Designing a minibinder against the 17.2 kDa protein 1 in the RecA 5' region of Betaproteobacteria

Target sequence: MLQNISKKFIDQNFLLGVAESCTGGLLAKKITDESGSSSWFDCGFVTYSNESKIRMLGVNIESIEEFGAVSREVAQEMAIGVQKNSRAIFSISITGIAGPNGGSLEKPVGTVHVCFAFKENVLKDYKLELSGERSSIREQTVSFIIEELDKLTFSDQI

Starting minibinder: QEPLTQEQMTLIKIMGQIPVENARRIAKKEGFTMEQLKEALKYMEENGQKEAAKNLKKKIEELSQ

Predicted structure:
């Protein structure tokens, strides 16, 4: 429920920022489908390459070398990096393997890491194990994020 | 101890809604004491924030273990 999510951010005067890799901007597109999104959405980073994660978001090269770009650690650093490089106080990061190539035995196609962060604190870490074709994995990732964000409550009023 | 800011209260409210391991990490990083968490709970109860209070009360119990 995107309208409910936008109300929560607007009521708190929080700005949201996102960092996407395998979803290629699909989360930002979903957020901006609603008119007036500029009042609560600050920016999206599409950091598709490892270099862009490092240069744009300050992801540590050592984290990529040790854990891989598709990892809990890199997802956390991407989310924190959004906040350090934007006006966002709440951030969401996505890094994963949408396929059809790029998977391994330990990280098969459909492995997606998501991180929610607030005030540079990691709130939630998710490891998704999704099935389907490339487009379906990307859509499922975005749908999951919207559902989880809709559940989260910032408001003093209920 | 100084009063909790609105931003700290919002973060504590979120702590009630996330896995205990993440809530524990936040409390450590922010330096929230058990006294401050109980102070936030009392505020929520006194101001009619029933669901937030229920969530935080359960989280405080989990953090105490």
């Amino acid at each position: 429920m995107l309208q409910n999510i936008s109300k929560k951010f607007i009521d708190q005067n929080f700005l949201l920022g996102v960092a996407e890799s395998c979803t290629g901007g699909l989360l930002a597109k979903k957020i901006t489908d609603e008119s007036g999104s500029s009042s609560w959405f600050d920016c999206g980073f599409v950091t598709y390459s490892n270099e862009s994660k490092i240069r744009m978001l300050g992801v540590n090269i050592e984290s990529i070398e040790e854990f891989g770009a598709v990892s809990r650690e890199v997802a956390q650093e991407m989310a924190i990096g959004v906040q350090k490089n934007s006006r966002a106080i709440f951030s969401i990061s996505i890094t994963g393997i949408a396929g059809p190539n790029g998977g391994s035995l330990e990280k098969p196609v459909g492995t997606v890491h998501v991180c929610f962060a607030f005030k540079e604190n990691v709130l939630k870490d998710y490891k998704l194990e999704l099935s389907g074709e490339r487009s379906s994995i990307r859509e499922q990732t975005v749908s999951f994020i919207i559902e989880e964000l809709d559940k989260l409550t910032f408001s003093d009023q209920i | 101890q100084e009063p909790l800011t609105q931003e700290q209260m919002t973060l504590i409210k979120i702590m009630g809604q996330i896995p205990v391991e993440n809530a524990r990490r936040i409390a450590k990083k922010e330096g929230f004491t058990m006294e401050q968490l109980k102070e936030a709970l009392k505020y929520m109860e006194e101001n009619g924030q029933k669901e937030a209070a229920k969530n935080l009360k359960k989280k405080i119990e989990e953090l105490s273990q």

Every structure, and every gain, loss or lack of change described here, was computed rather than measured.

The first design, Q17M, ranked lower than the starting binder. Gln17, in the binder's first helix, had rested against the target's Leu152 and Thr153 and formed a hydrogen bond to the Thr153 backbone. Methionine has no amide to make that bond, and the binder adopted a different pose, with Met17 against the target's Leu130, Gln140 and Phe144 and a backbone hydrogen bond to Glu129. The starting binder remained the template, the best design so far and the one on which each new swap was made and judged.

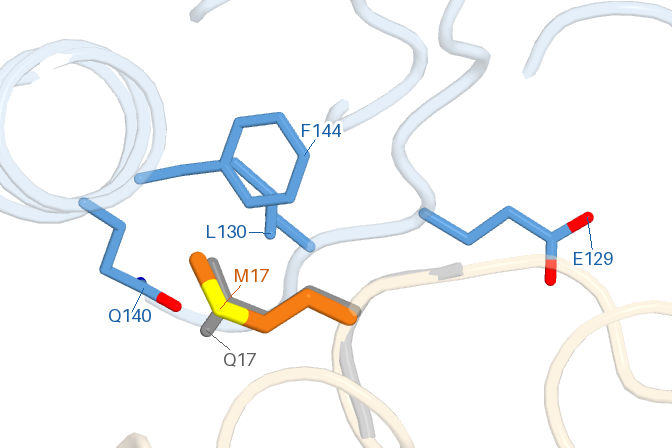
Q17M near target residues Glu129, Leu130, Gln140 and Phe144, with the old binder laid onto the new pose; in the close-ups the old side chain is gray, the new one orange and the target's residues blue. Only one of the repeated predictions is pictured each time, with dashes for its possible hydrogen bonds; the text follows the consensus of the predictions, so the two can differ.

Q49M scored about level with the template and was not kept. Gln49, in a binder loop, had touched the target's Asp156, whereas Met49 found no lasting partner. The salt bridge from the binder's Lys13 to Asp156 also disappeared. Since these losses made little difference, neither contact seemed essential.

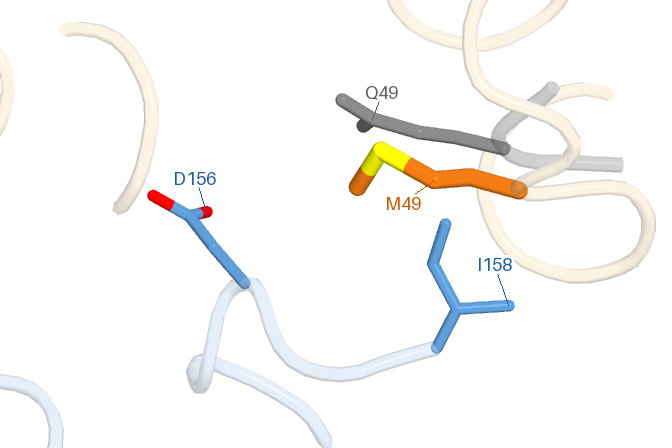
Q49M with target residues Asp156 and Ile158.

The swap N22E was predicted to impair binding severely. Asn22, in the second helix, had lain against the target's Leu123 and hydrogen-bonded to the backbone of that strand residue. With glutamate, the binder could not be placed reliably. An asparagine amide can donate a hydrogen bond, while the longer, charged glutamate ordinarily only accepts them, so the strand probably needed a short, neutral partner here.

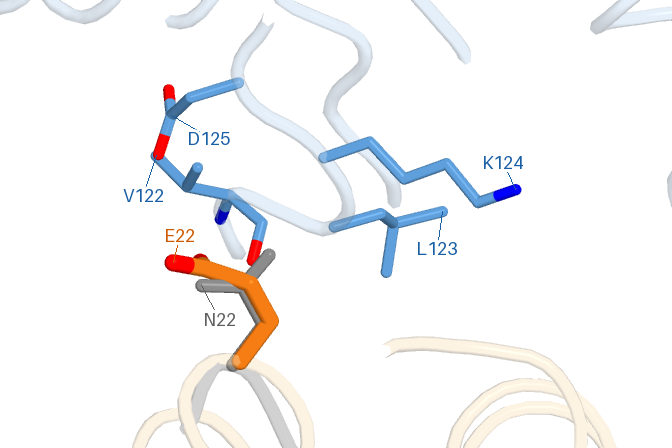
N22E laid onto the earlier design's pose, beside target residues Val122, Leu123, Lys124 and Asp125.

K13Y scored above the template. Lys13, in the first helix, had touched the target's Phe154, hydrogen-bonded to the Ser155 backbone and formed a salt bridge with Asp156. Tyr13 instead lay along all three residues, and the binder's Gln17 gained a further hydrogen bond to the target's Thr153. A broad aromatic ring may have covered this loop better than a flexible charged chain did. This design became the template.

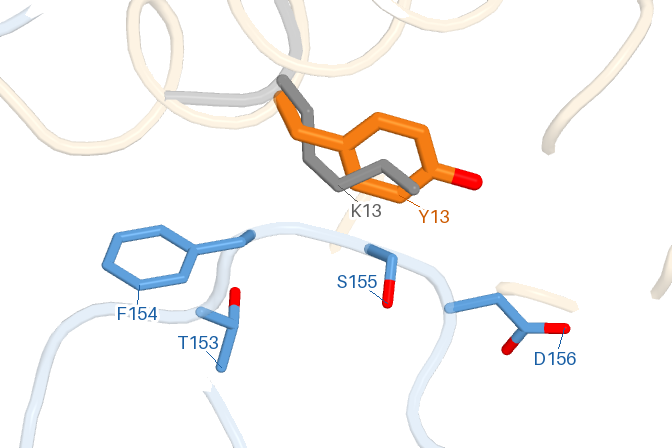
K13Y with target residues Thr153, Phe154, Ser155 and Asp156.

A second tyrosine swap, Q17Y, ranked far lower. In the template, Gln17 sat against the target's Leu152 and hydrogen-bonded to both the backbone and the side chain of Thr153. The Tyr17 design had no dependable binding pose. Its large, rigid ring probably could not reproduce the bonding geometry of the slender glutamine.

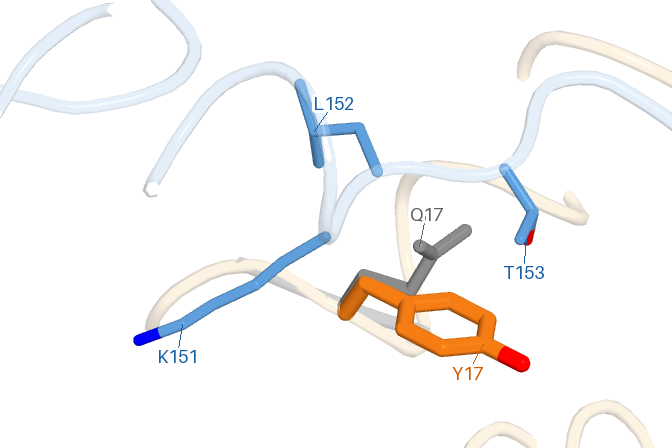
Q17Y laid onto the earlier design's pose, beside target residues Lys151, Leu152 and Thr153.

The pair Q17E/K29P fell far below the template. Gln17 had been bonded to the target's Thr153, and Lys29, in the second helix, to the backbone of the target's Glu120. No trustworthy complex emerged after the swaps. Glutamate put a charge in place of a neutral amide, while proline removed the lysine's amino group and could have distorted the helix. Their separate effects could not be told apart.

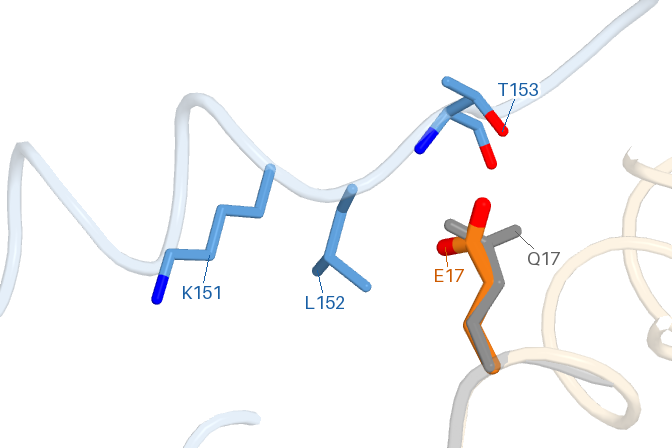
Q17E laid onto the earlier design's pose, beside target residues Lys151, Leu152 and Thr153.

T10V/K59V was predicted to improve binding greatly. Thr10, in the first helix, had nestled among the target's Phe14, Phe118 and Phe154, and Val10 touched the same rings. Valine resembles threonine in shape but has a methyl in place of the hydroxyl, which plausibly suited these nonpolar surroundings. Position 59, in the fourth helix, made no persistent target contact as either lysine or valine, though it might have affected the binder's own fold. The gain therefore belonged to the pair, and both swaps joined Tyr13 in the new template.

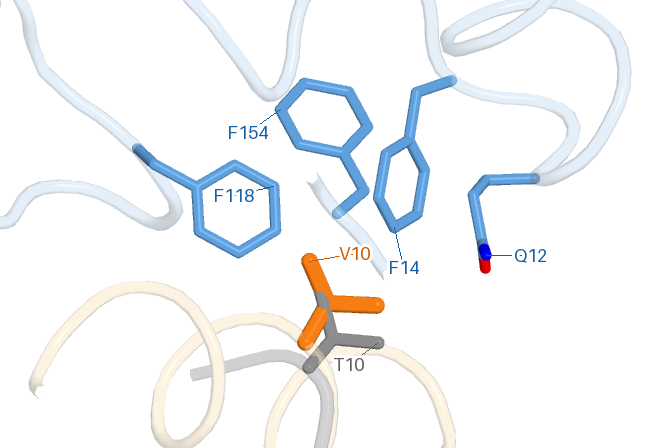
T10V with target residues Gln12, Phe14, Phe118 and Phe154.

With V10Y, the design ranked much lower. Tyr10 kept valine's contacts with the three phenylalanines, reached the target's Gln157 and hydrogen-bonded to its Gln12. Elsewhere on the helix, however, Glu7 lost its packing against the target's Phe14, Tyr13 against Ser155, and Gln17 against Thr153. The larger side chain probably pushed the helix out of its close fit, so added contacts at one position came at the expense of its neighbors.

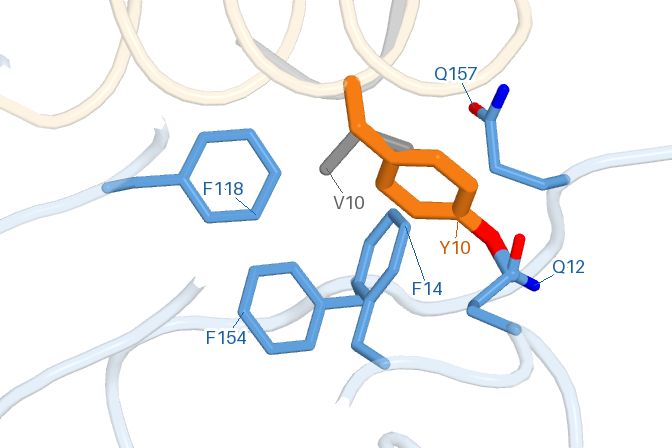
V10Y with target residues Gln12, Phe14, Phe118, Phe154 and Gln157.

Q17R also scored far below the template. Where Gln17 had fitted against the target's Leu152 and bonded to Thr153, arginine left the binder without a well-defined position. Arginine is a capable hydrogen-bond donor, but it is longer than glutamine and positively charged. The ability to donate was apparently not enough here.

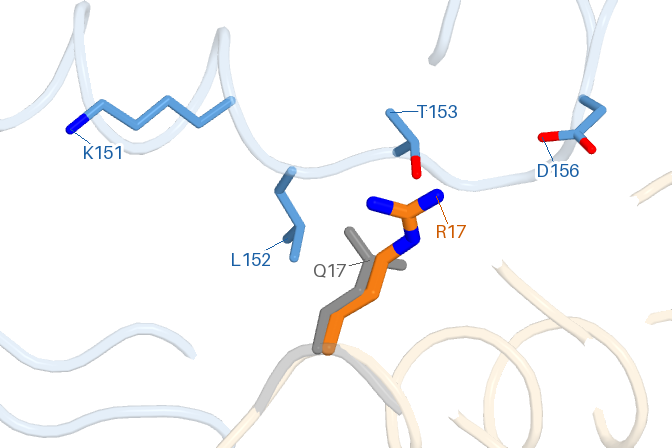
Q17R laid onto the earlier design's pose, beside target residues Lys151, Leu152, Thr153 and Asp156.

The swap R25K left predicted binding essentially unchanged. Neither Arg25 nor Lys25, in the second helix, held a regular contact with the target. Exchanging one positive side chain for another at such a position had little to disturb, and the template kept its arginine.

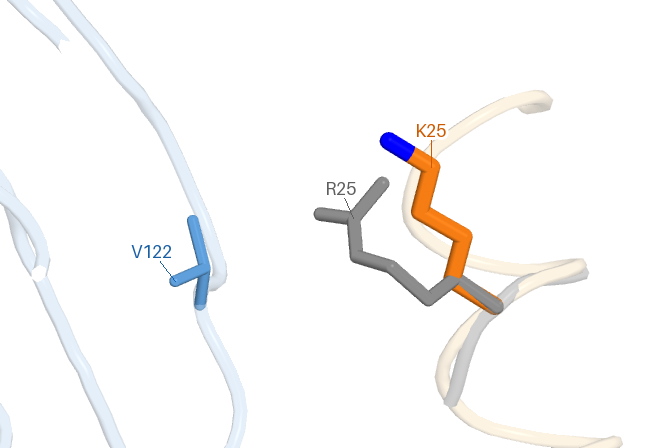
R25K with target residue Val122.

Q17E/K50S ranked lower than the template. Glu17 preserved glutamine's packing against the target's Leu152 and Thr153, along with the hydrogen bonds to Thr153. In the fourth helix, Lys50 had only grazed the target's Asp156, and Ser50 made no stable contact. The binder's Ile14 also lost its packing against the target's Phe118. That loss, or the shift toward negative charge near Asp156, may have mattered, but neither swap could be singled out. The retained pose hinted that proline had contributed to the result of Q17E/K29P, although the templates differed.

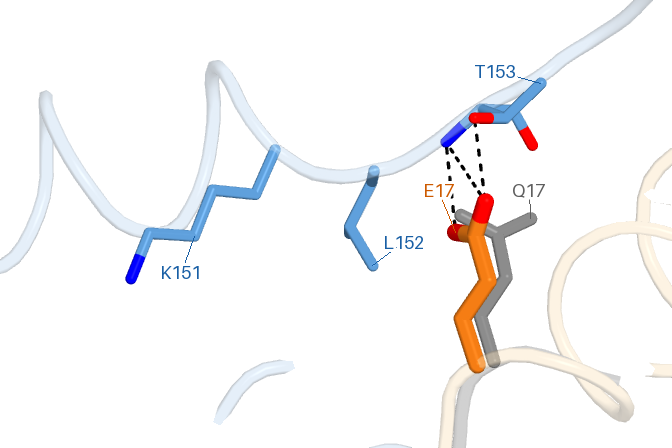
Q17E with target residues Lys151, Leu152 and Thr153.

K29Q ranked alongside the template. Gln29 maintained the hydrogen bond that Lys29 had made to the backbone of the target's Glu120 and added one to Asn121. A positive charge thus seemed unnecessary at this position, but the extra bond brought no clear advantage, and Lys29 stayed.

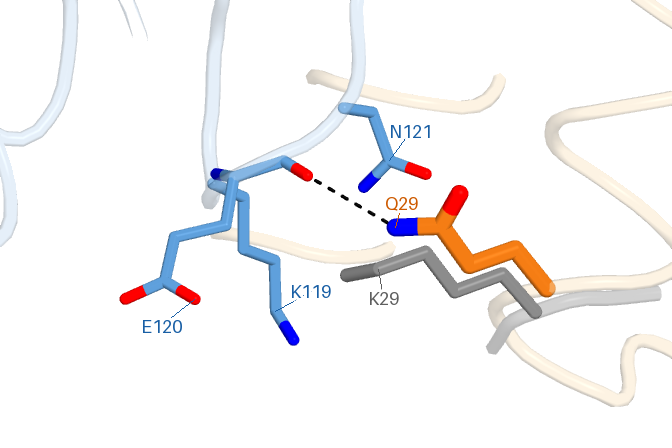
K29Q with target residues Lys119, Glu120 and Asn121.

Together, the swaps E7I/I18W were predicted to impair binding sharply. Glu7, early in the first helix, had lain against the target's Phe14, Ile89 and Lys119, while Ile18, in the following loop, had rested on Leu123 and Lys124. The new design had no convincing docked arrangement. Tryptophan may have been too bulky against the strand, or isoleucine a poor substitute for an acidic side chain beside Lys119. Either or both could have been responsible.

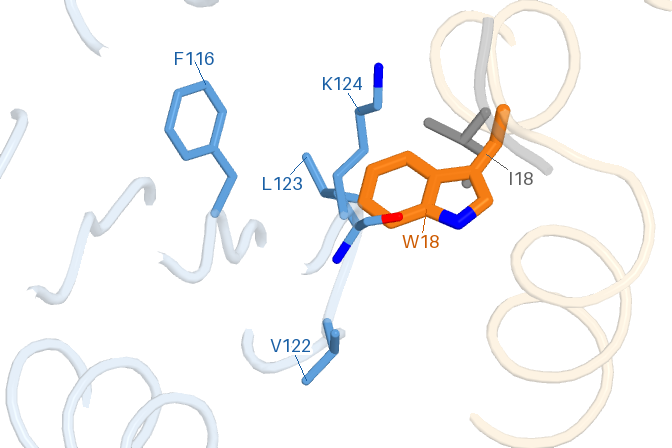
I18W laid onto the earlier design's pose, beside target residues Phe116, Val122, Leu123 and Lys124.

Q17L scored below the template. Leu17 still touched the target's Leu152 but lost glutamine's packing and hydrogen bonds with Thr153. A new contact between the binder's Pro19 and the target's Lys124 did not make up the difference. As with methionine, a nonpolar side chain seemed unable to replace the polar attachment to Thr153.

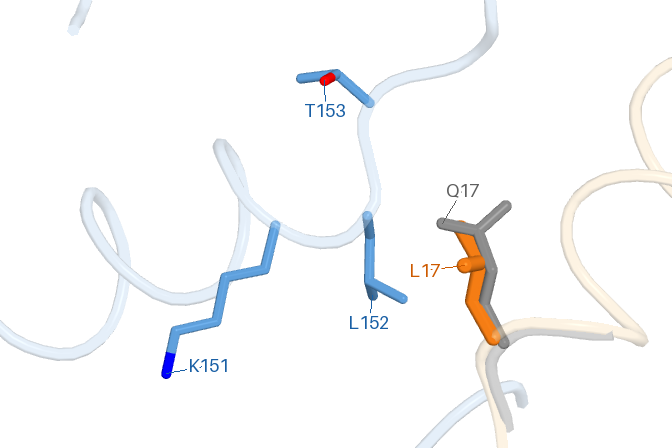
Q17L with target residues Lys151, Leu152 and Thr153.

The I14A design ranked far lower. Ile14, in the first helix, had bridged the target's Phe118, Leu123 and Phe154, a hydrophobic patch formed by strands and a loop. With alanine, the binder's placement became uncertain. A lone methyl group probably left too much of that patch unfilled, suggesting that Ile14 was a central anchor.

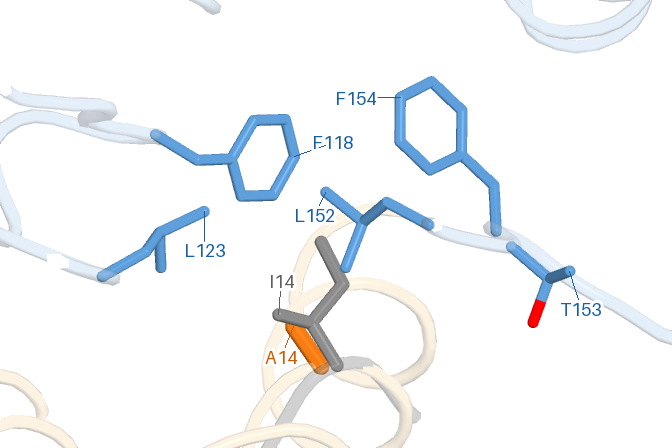
I14A laid onto the earlier design's pose, beside target residues Phe118, Leu123, Leu152, Thr153 and Phe154.

Q17N brought a large drop in predicted binding. Asn17 only brushed the target's Lys124 and Thr153, without glutamine's hydrogen bonds or its packing against Leu152, although the binder's Leu11 gained a contact with the target's Lys119. Asparagine carries the same amide on a chain one carbon shorter, so reach appeared to matter as well as chemistry.

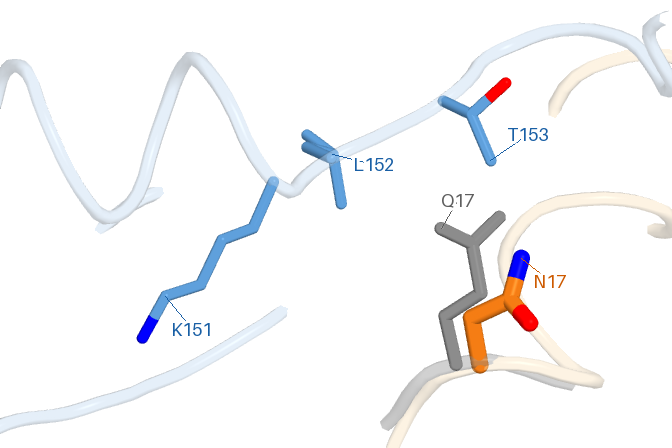
Q17N with target residues Lys151, Leu152 and Thr153.

The best design overall carried T10V/K13Y/K59V. It ranked far higher than the starting binder, and its interface was predicted with confidence.

Final minibinder: QEPLTQEQMVLIYIMGQIPVENARRIAKKEGFTMEQLKEALKYMEENGQKEAAKNLKKVIEELSQ

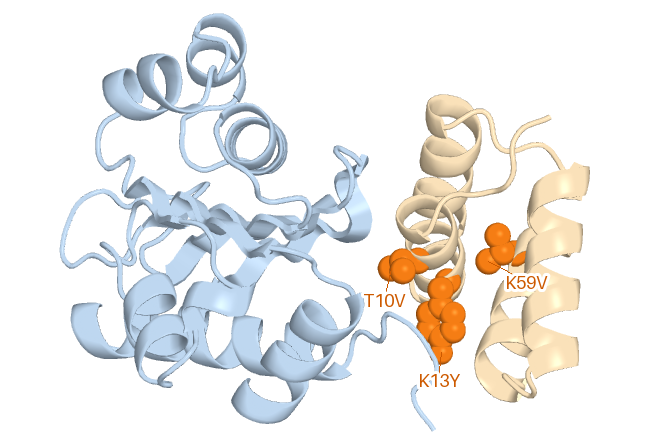
The whole final complex, with the target in pale blue, the binder in pale orange and the side chains that differ from the start as orange spheres.

The predictions favored a first helix that laid nonpolar side chains of moderate size on the target's Phe14, Phe118, Leu123 and Phe154. Val10 and Ile14 carried this core, flanked by Leu11 and the loop residue Ile18. Fit seemed to count in both directions, since tyrosine at position 10 and alanine at position 14 were each strongly disfavored. Val59 came with Val10, and its own contribution remained unknown.

Along the target's loop from Leu152 to Asp156, the favored residues were an aromatic Tyr13, which in the final model also hydrogen-bonded to Asp156, and a neutral Gln17 with the length to bond to Thr153. Every design that replaced Gln17 ranked lower, whether the substitute was shorter, bulkier, nonpolar or charged, though glutamate was tried only alongside other swaps.

Polar side chains completed the interface. The second helix offered Asn22 to the backbone of the target's Leu123, Lys29 to the backbone of Glu120, and Glu30 to Lys119 and Asn121, while Gln6 in the first helix bonded to the target's Gln12. The predictions favored keeping the short amide at position 22 and avoiding glutamate there, and they argued against the combinations Q17E/K29P and E7I/I18W. Lysine at position 25, glutamine at 29 and methionine at 49 were tolerated but offered no clear gain.